The target was a hemerythrin-like domain-containing protein from Epulopiscium sp. Nele67-Bin005.

Target sequence: MLKWKKKYEVGIPIIDEQHKQLFKIIDRAYKLLRRHSTDKYDETLEILDELVAYSKMHFETEERIMKENNYPNFKEHKASHDKFLMEVEEIITKAIHDVDDNMLRKILNILVEWLIGHIYGNDKDMGITIRNMNKNL

Starting minibinder sequence: SAMERAIREALRSPNARPLLVELSSVAFDRLDRLRVSGGDEDAIEETRDDIDLAWDLYFAAWRRERAARQ

Here is the predicted structure of the unmutated complex.
């Protein structure tokens, strides 16, 4: 079971709170992925849609904070957000009527793994950099 | 709370899902302000409950919209 851990904190309180909430969604996704059932298609779609909608709101918050702080890697960080959302929307649009439950669950797992990697990598780097910039001001 | 009432009211809108996302964002901003100002822990917990409610109702709106397409 995946739970929020203090080592995932990036040091920006609103982002850390949003990450904590995002991990609740991720935990529900992992619980679903471990269950063996043919009747989970709609539940998988619900979690997938929530994960995407939440991620979009979360990325908008990060981008606002990065702009407000003149974060030097803003363009690259935003590009990773834009690529993720574009690819996910494209996959969902193309696959939603031609995808069985096993493929939809694979898609959900890929998205979850990407989000965890983004939080621990790009968001962590953002938090460290912005904190250091604020110490010099 | 006024935030809870706004969240429940949003479910009645034809644009419920984007409104609930926006209200969640507003609730996160409120949570951030409460921490900075040293707001009491009851207000912080109530705001977290509001965030949870917004996403619970997002699911309800999602299911309603999917059912209407069938």
């Amino acid at each position: 079971m995946l739970k929020w851990k203090k080592k995932y904190e990036v040091g920006i309180p609103i982002i850390d709170e949003q990450h904590k909430q995002l991990f609740k969604i991720i935990d529900r996704a992992y619980k679903l992925l471990r269950r063996h059932s043919t009747d989970k298609y709609d539940e998988t779609l619900e979690i997938l849609d929530e994960l995407v909608a939440y991620s979009k709101m979360h990325f908008e918050t990060e981008e606002r904070i990065m702009k407000e702080n003149n974060y030097p890697n803003f363009k690259e960080h935003k590009a990773s957000h834009d690529k993720f959302l574009m690819e996910v929307e494209e996959i969902i649009t193309k696959a939603i009527h031609d995808v069985d439950d096993n493929m939809l669950r694979k898609i959900l797992n890929i998205l979850v793994e990407w989000l965890i990697g983004h939080i621990y990598g790009n968001d962590k780097d953002m938090g460290i950099t912005i904190r250091n910039m604020n110490k010099n001001l | 709370s006024a935030m809870e009432r706004a969240i429940r009211e949003a479910l009645r809108s034809p644009n419920a899902r984007p409104l609930l996302v926006e209200l969640s964002s507003v609730a996160f901003d409120r949570l951030d302000r409460l921490r900075v100002s040293g707001g009491d822990e009851d207000a912080i917990e109530e705001t977290r409950d509001d965030i949870d409610l917004a996403w619970d109702l997002y699911f309800a709106a999602w299911r309603r919209e999917r059912a209407a397409r069938q």

All structures and effects described here were predicted by computation, and none was measured in an experiment.

## Step 1: R63N

R63N, in binder helix 3, gave a large predicted gain and entered the running best. Arg63 had lain against target Glu46 and formed a salt bridge with it, whereas Asn63 made no lasting contact with the target. Binder Phe59 also lost contact with target Glu50. These losses did not explain the improvement, but the bridge appeared dispensable.

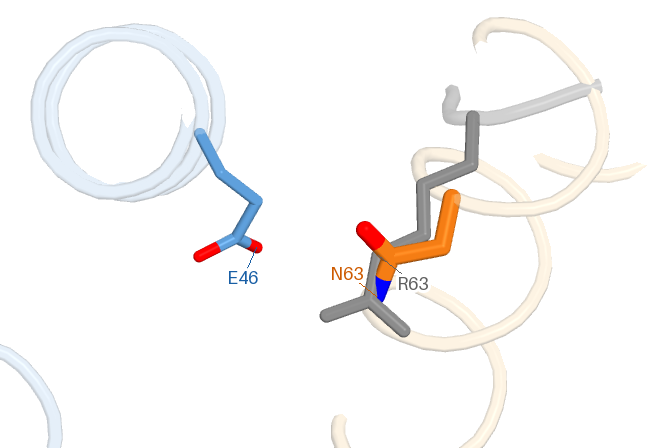
R63N near Glu46, with the old side chain in gray, the new one in orange and the target residue in blue. Dashes in these pictures mark polar contacts in a single prediction; the description keeps to bonds found in a majority of the models.

## Step 2: D32H

D32H, in helix 2, was computed to be strongly unfavorable and was dropped. Asp32 had rested against target Ile14, and with histidine the binder could not be placed reliably. That modest original contact did not account for so large an effect.

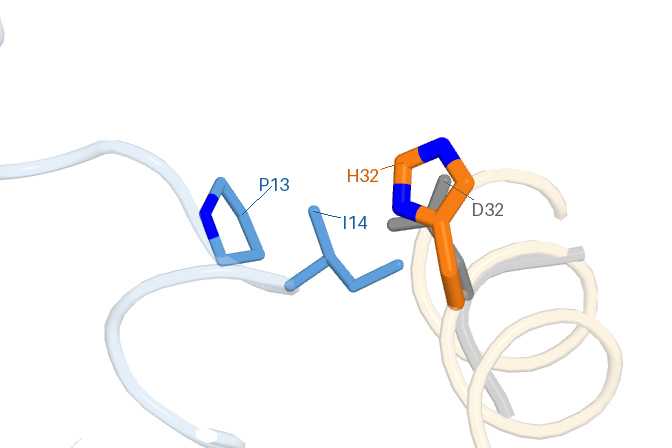
D32H near target Pro13 and Ile14, with the variant laid onto the earlier design's pose.

## Step 3: D52S

For D52S, in helix 3, the predicted effect was strongly negative, so Asp52 stayed. Its carboxylate had formed a hydrogen bond with target Gln21 and a salt bridge with target Lys24. The variant had no well-defined binding mode, probably because short, neutral serine could not serve both partners.

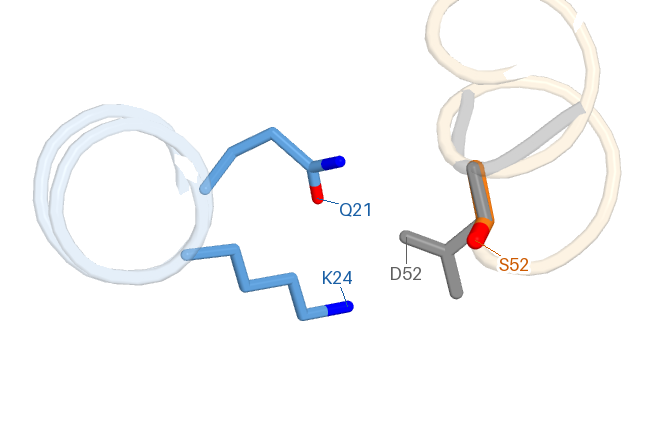
D52S superposed on the earlier pose, with target Gln21 and Lys24.

## Step 4: D29N

D29N, in helix 2, left the prediction essentially unchanged and was not adopted. The salt bridge from Asp29 to target Arg64 became a hydrogen bond from Asn29, suggesting that a neutral polar group of similar shape could stand in for the charge.

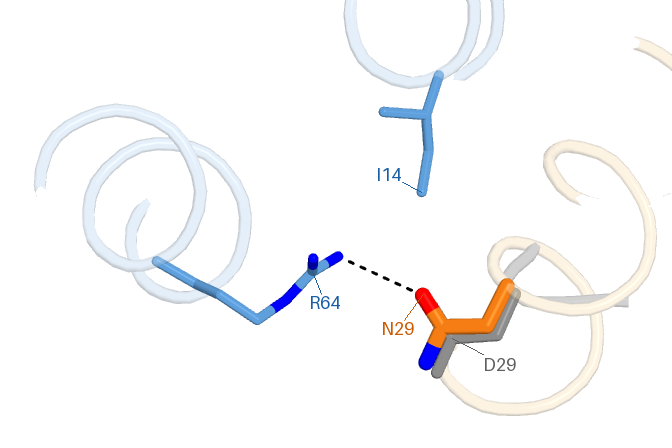
D29N with target Ile14 and Arg64.

## Step 5: Y58R

Y58R, in helix 3, brought a large predicted loss and was discarded. Tyr58 had hydrogen-bonded to target Asp49 and lain against Glu50 and Ala53. Although arginine might seem suited to these acidic neighbors, no dependable complex emerged. Its flexible chain may have been a poor substitute for the flat ring.

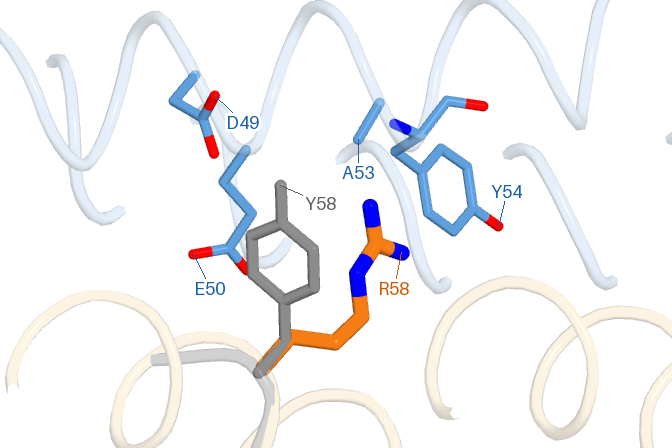
Y58R laid onto the earlier pose, with target Asp49, Glu50, Ala53 and Tyr54.

## Step 6: F28M

With F28M, in helix 2, the design was expected to be a much weaker binder, and Phe28 was retained. Its ring had nestled among target Ile14, Glu17, Gln18, Gln21, Tyr54 and Met57. Methionine left the binder's placement uncertain, suggesting that this site needed the ring's shape as well as a nonpolar side chain.

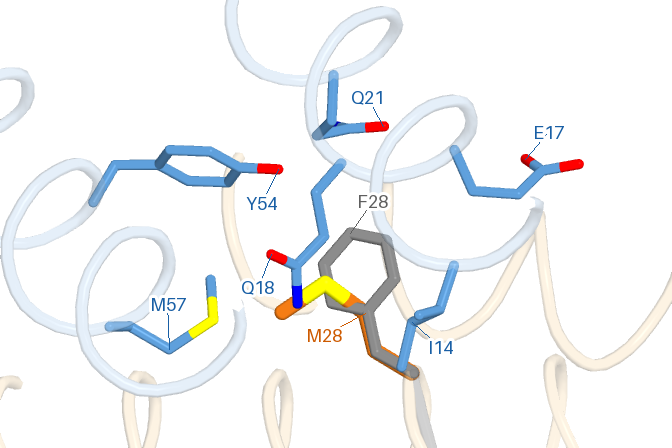
F28M superposed on the earlier pose, among target Ile14, Glu17, Gln18, Gln21, Tyr54 and Met57.

## Step 7: R35I

R35I, in helix 2, was computed to be favorable and joined R63N in the running best. Arg35 had formed a salt bridge with target Glu17, whereas Ile35 packed against that residue. Binder Asp32 also gained a hydrogen bond to the backbone of target Ile14. The compact side chain may have let the helix sit more snugly.

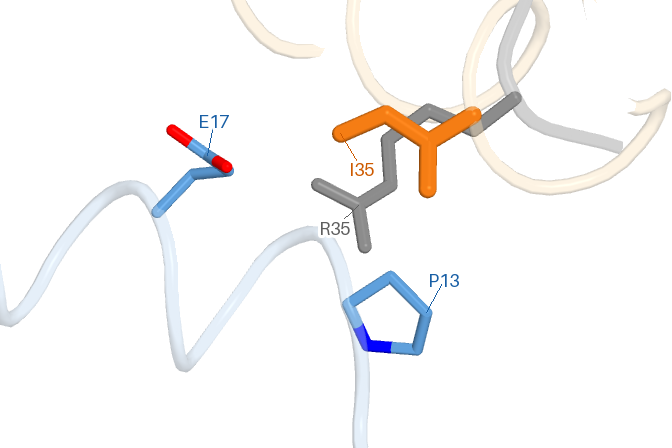
R35I beside target Pro13 and Glu17.

## Step 8: W62F

W62F, in helix 3, had a negative predicted effect and was not kept. Phe62 touched the same target residues as Trp62, namely Leu45, Glu46 and Asp49. No partner was lost, but the smaller ring may have covered them less fully.

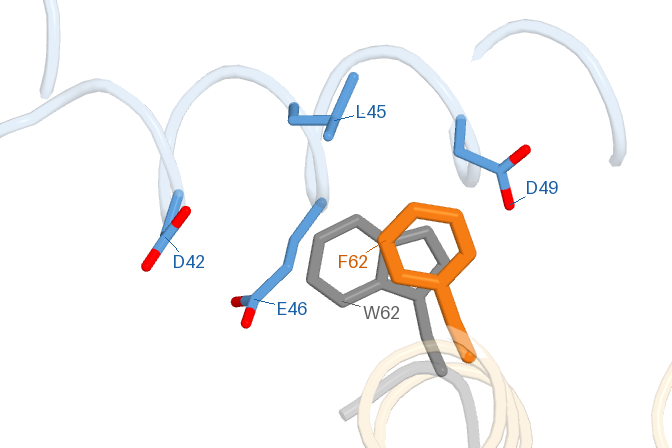
W62F with target Asp42, Leu45, Glu46 and Asp49.

## Step 9: F28Y

F28Y produced a large predicted loss, leaving the running best unchanged. Tyr28 added a hydrogen bond to target Tyr54 but no longer touched Gln21. Binder Ile35 reached target Pro13, while binder Ser25 lost target Met57, binder Asp32 lost its backbone hydrogen bond, and binder Arg48 moved away from target Lys20. The added hydroxyl probably disturbed a close fit and shifted helix 2.

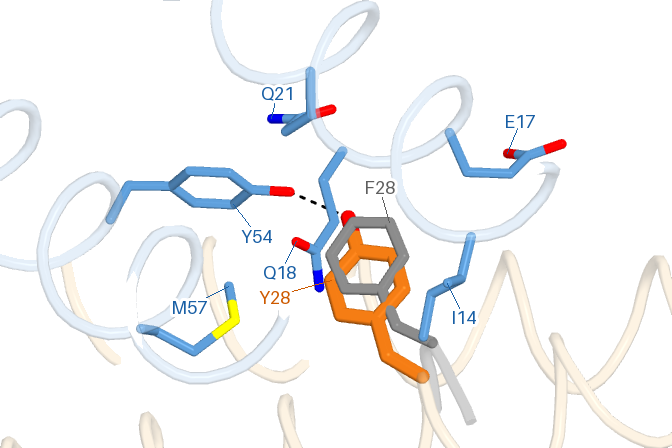
F28Y among target Ile14, Glu17, Gln18, Gln21, Tyr54 and Met57.

## Step 10: D32H

D32H, now made alongside Ile35, was computed to be neutral and was not adopted. His32 preserved both the packing and the backbone hydrogen bond with target Ile14, and both it and Ile35 touched target Pro13. Only R35I distinguished this variant from that of step 2, so tolerance of histidine appeared to depend on the neighbor one helical turn away.

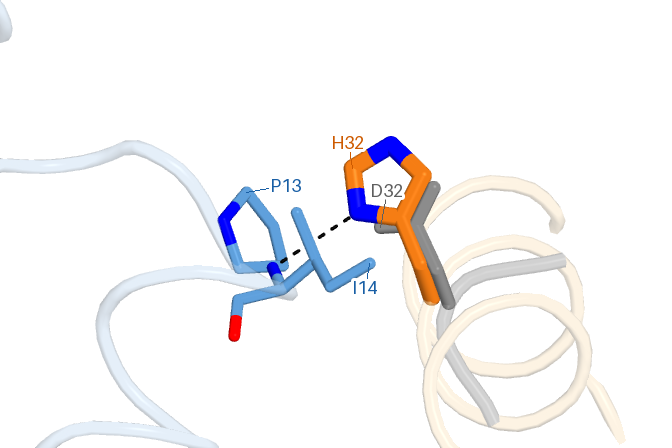
D32H beside target Pro13 and Ile14.

## Step 11: W55Y

The predicted effect of W55Y, in helix 3, was strongly negative, and the replacement was dropped. Trp55 had covered target Glu50, Ala53 and Tyr54, while the variant found no convincing bound arrangement. Tyrosine's single ring was perhaps too small to span this patch.

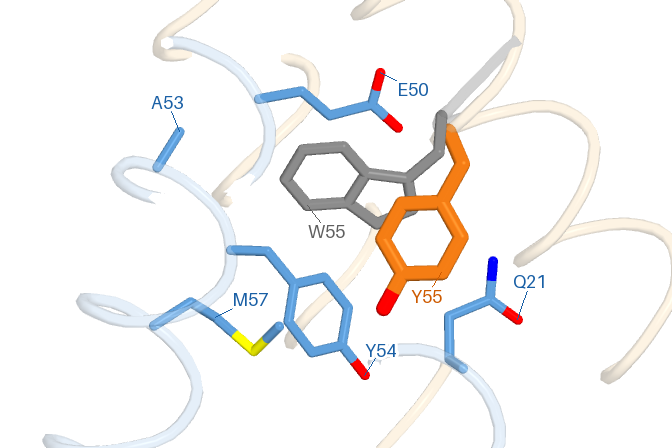
W55Y laid onto the earlier pose, with target Gln21, Glu50, Ala53, Tyr54 and Met57.

## Step 12: Y58F

Y58F was computed to be strongly unfavorable, so Tyr58 remained. The replacement removed the hydroxyl that had bonded to target Asp49, and the complex could no longer be modelled with confidence. In this design, ring packing against target Glu50 and Ala53 seemed insufficient without that bond.

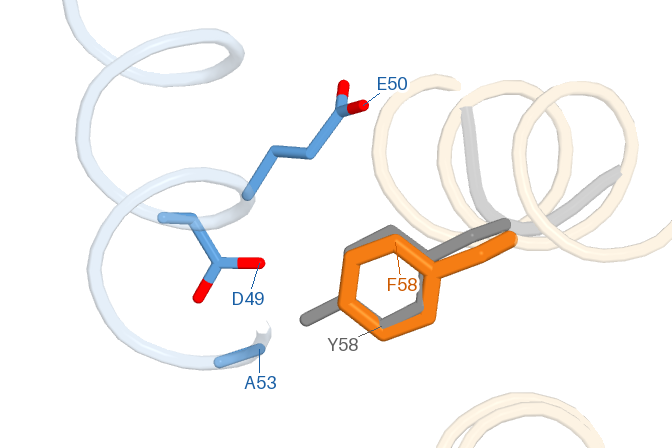
Y58F superposed on the earlier pose, with target Asp49, Glu50 and Ala53.

## Step 13: W55L

The W55L variant was expected to be a far weaker binder and was set aside. With leucine in place of the indole that had covered target Glu50, Ala53 and Tyr54, the binding geometry was unresolved. Together with W55Y, this suggested that tryptophan's breadth mattered beyond aromatic or nonpolar character alone.

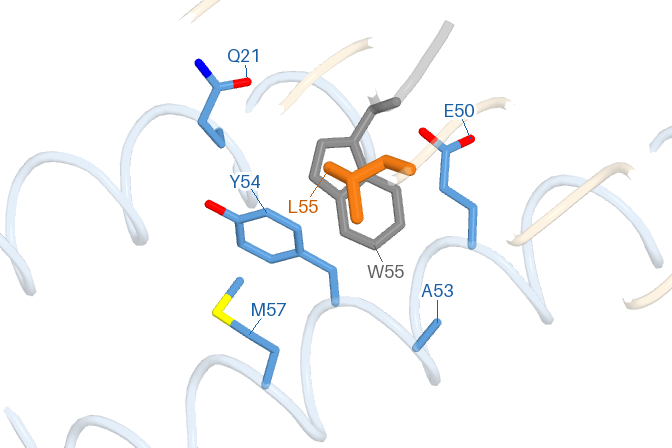
W55L with target Gln21, Glu50, Ala53, Tyr54 and Met57.

## Step 14: R48M

R48M, in helix 3, led to a large predicted loss and was rejected. Arg48 had formed a salt bridge with target Glu17, despite the nearby positive charge of target Lys20. The variant sat differently on the target, with Met48 against target Met1 and Tyr30. The bridge may therefore have helped to fix the original orientation.

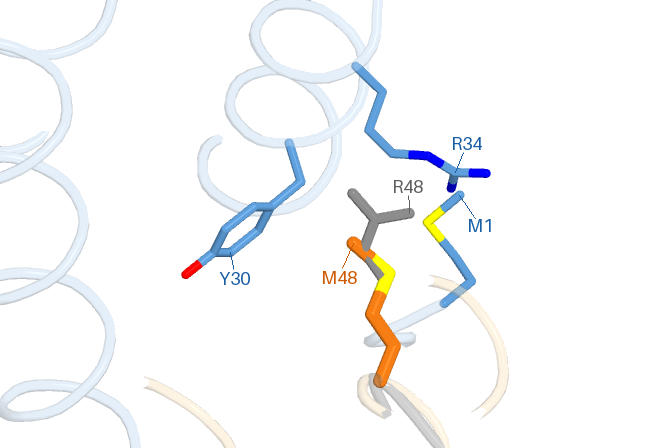
R48M with target Met1, Tyr30 and Arg34, the old binder laid onto the new pose.

## Step 15: D29A

For D29A, the predicted effect was strongly negative, and Asp29 was kept. Alanine removed the group that had paired with target Arg64, and no reliable placement was obtained. Since asparagine had been tolerated, the likely requirement was a polar partner for Arg64, whether charged or not.

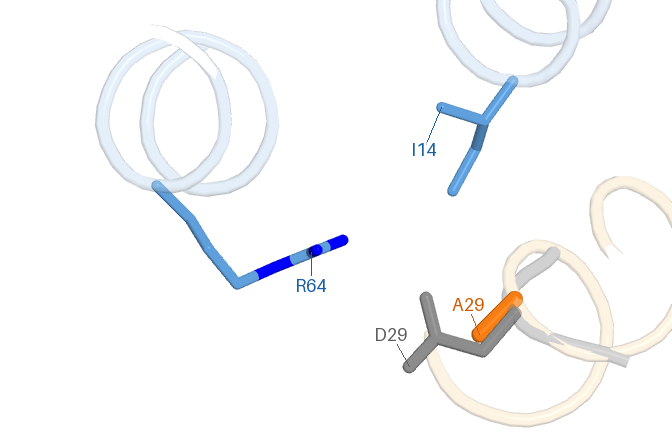
D29A laid onto the earlier pose, with target Ile14 and Arg64.

## Step 16: F59R

F59R, in helix 3, yielded a predicted gain and was carried into the running best. Phe59 had by then touched only target Glu46. Arg59 packed against target Arg28, Glu46 and Glu50 and formed a salt bridge with Glu50. These additions apparently outweighed both the like charge of Arg28 and the loss of packing between binder Arg66 and target Asp42.

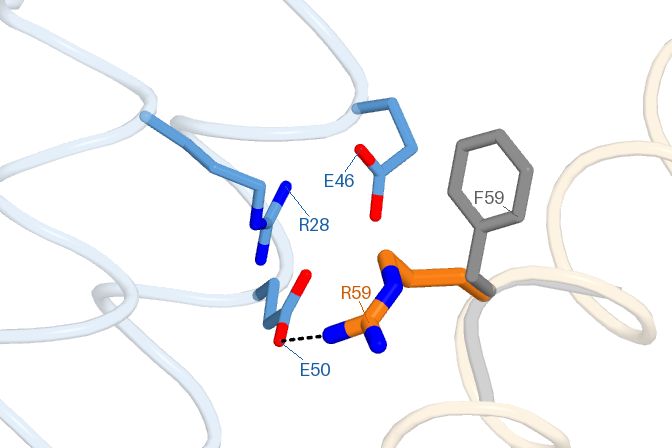
F59R with target Arg28, Glu46 and Glu50.

## Step 17: Y58F

Y58F, now made alongside Arg59, had no appreciable predicted effect and was not adopted. Phe58 still lay against target Glu50 and Ala53 but could not hydrogen-bond to target Asp49, which also lost its salt bridge with binder Arg17. Instead, binder Trp62 bonded to Asp49, and binder Arg66 regained its packing against target Asp42. This compensation, with support from Arg59, may explain the contrast with step 12.

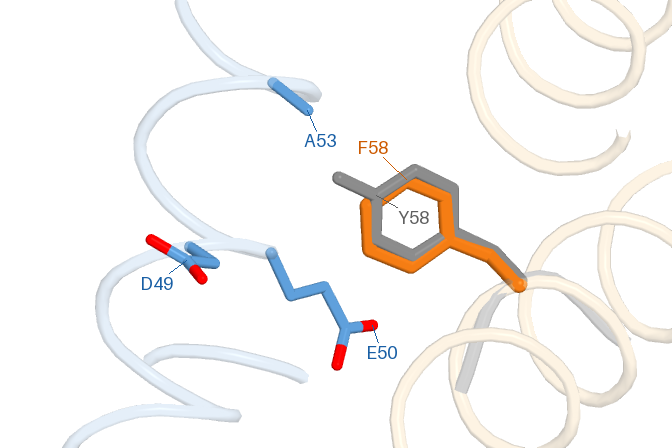
Y58F beside target Asp49, Glu50 and Ala53.

## Final design and target preferences

The best design overall carried R63N, R35I and F59R. Its interface was modelled with confidence, and it was expected to be a much stronger binder than the starting design.

Final sequence: SAMERAIREALRSPNARPLLVELSSVAFDRLDRLIVSGGDEDAIEETRDDIDLAWDLYRAAWNRERAARQ

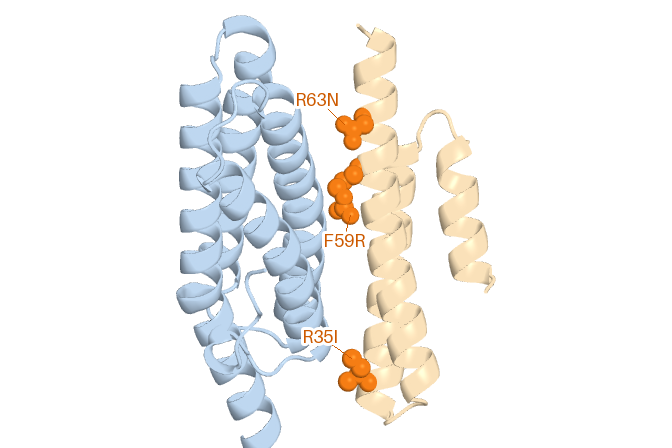
The whole final complex, with the target in pale blue, the binder in pale orange and the side chains changed by R63N, R35I and F59R as orange spheres.

The predictions favored an interface built on closely fitting aromatic side chains. Binder position 28 called for phenylalanine in the site lined by target Ile14, Tyr54 and Met57. Tryptophan was preferred at position 55, over target Glu50, Ala53 and Tyr54, and at position 62, over target Leu45, Glu46 and Asp49. Tyrosine was the safer choice at position 58, where phenylalanine was tolerated only once Arg59 was present.

Around these rings, the predictions favored specific polar pairs: binder Asp52 with target Gln21 and Lys24, binder Arg48 with target Glu17, binder Arg59 with target Glu50, and aspartate or asparagine at binder position 29 with target Arg64. Not every salt bridge was worth keeping, since isoleucine at binder position 35 and asparagine at 63 were both preferred to arginine.

In the binder, the predictions argued against shrinking the tryptophans at 55 and 62, exchanging the rings at 28 or 58 for flexible chains, adding a hydroxyl at 28, or removing the polar pairings at 29, 48 and 52. They also favored judging replacements at 32 and 58 together with their neighbors, because the same change could be costly in one design and neutral in another.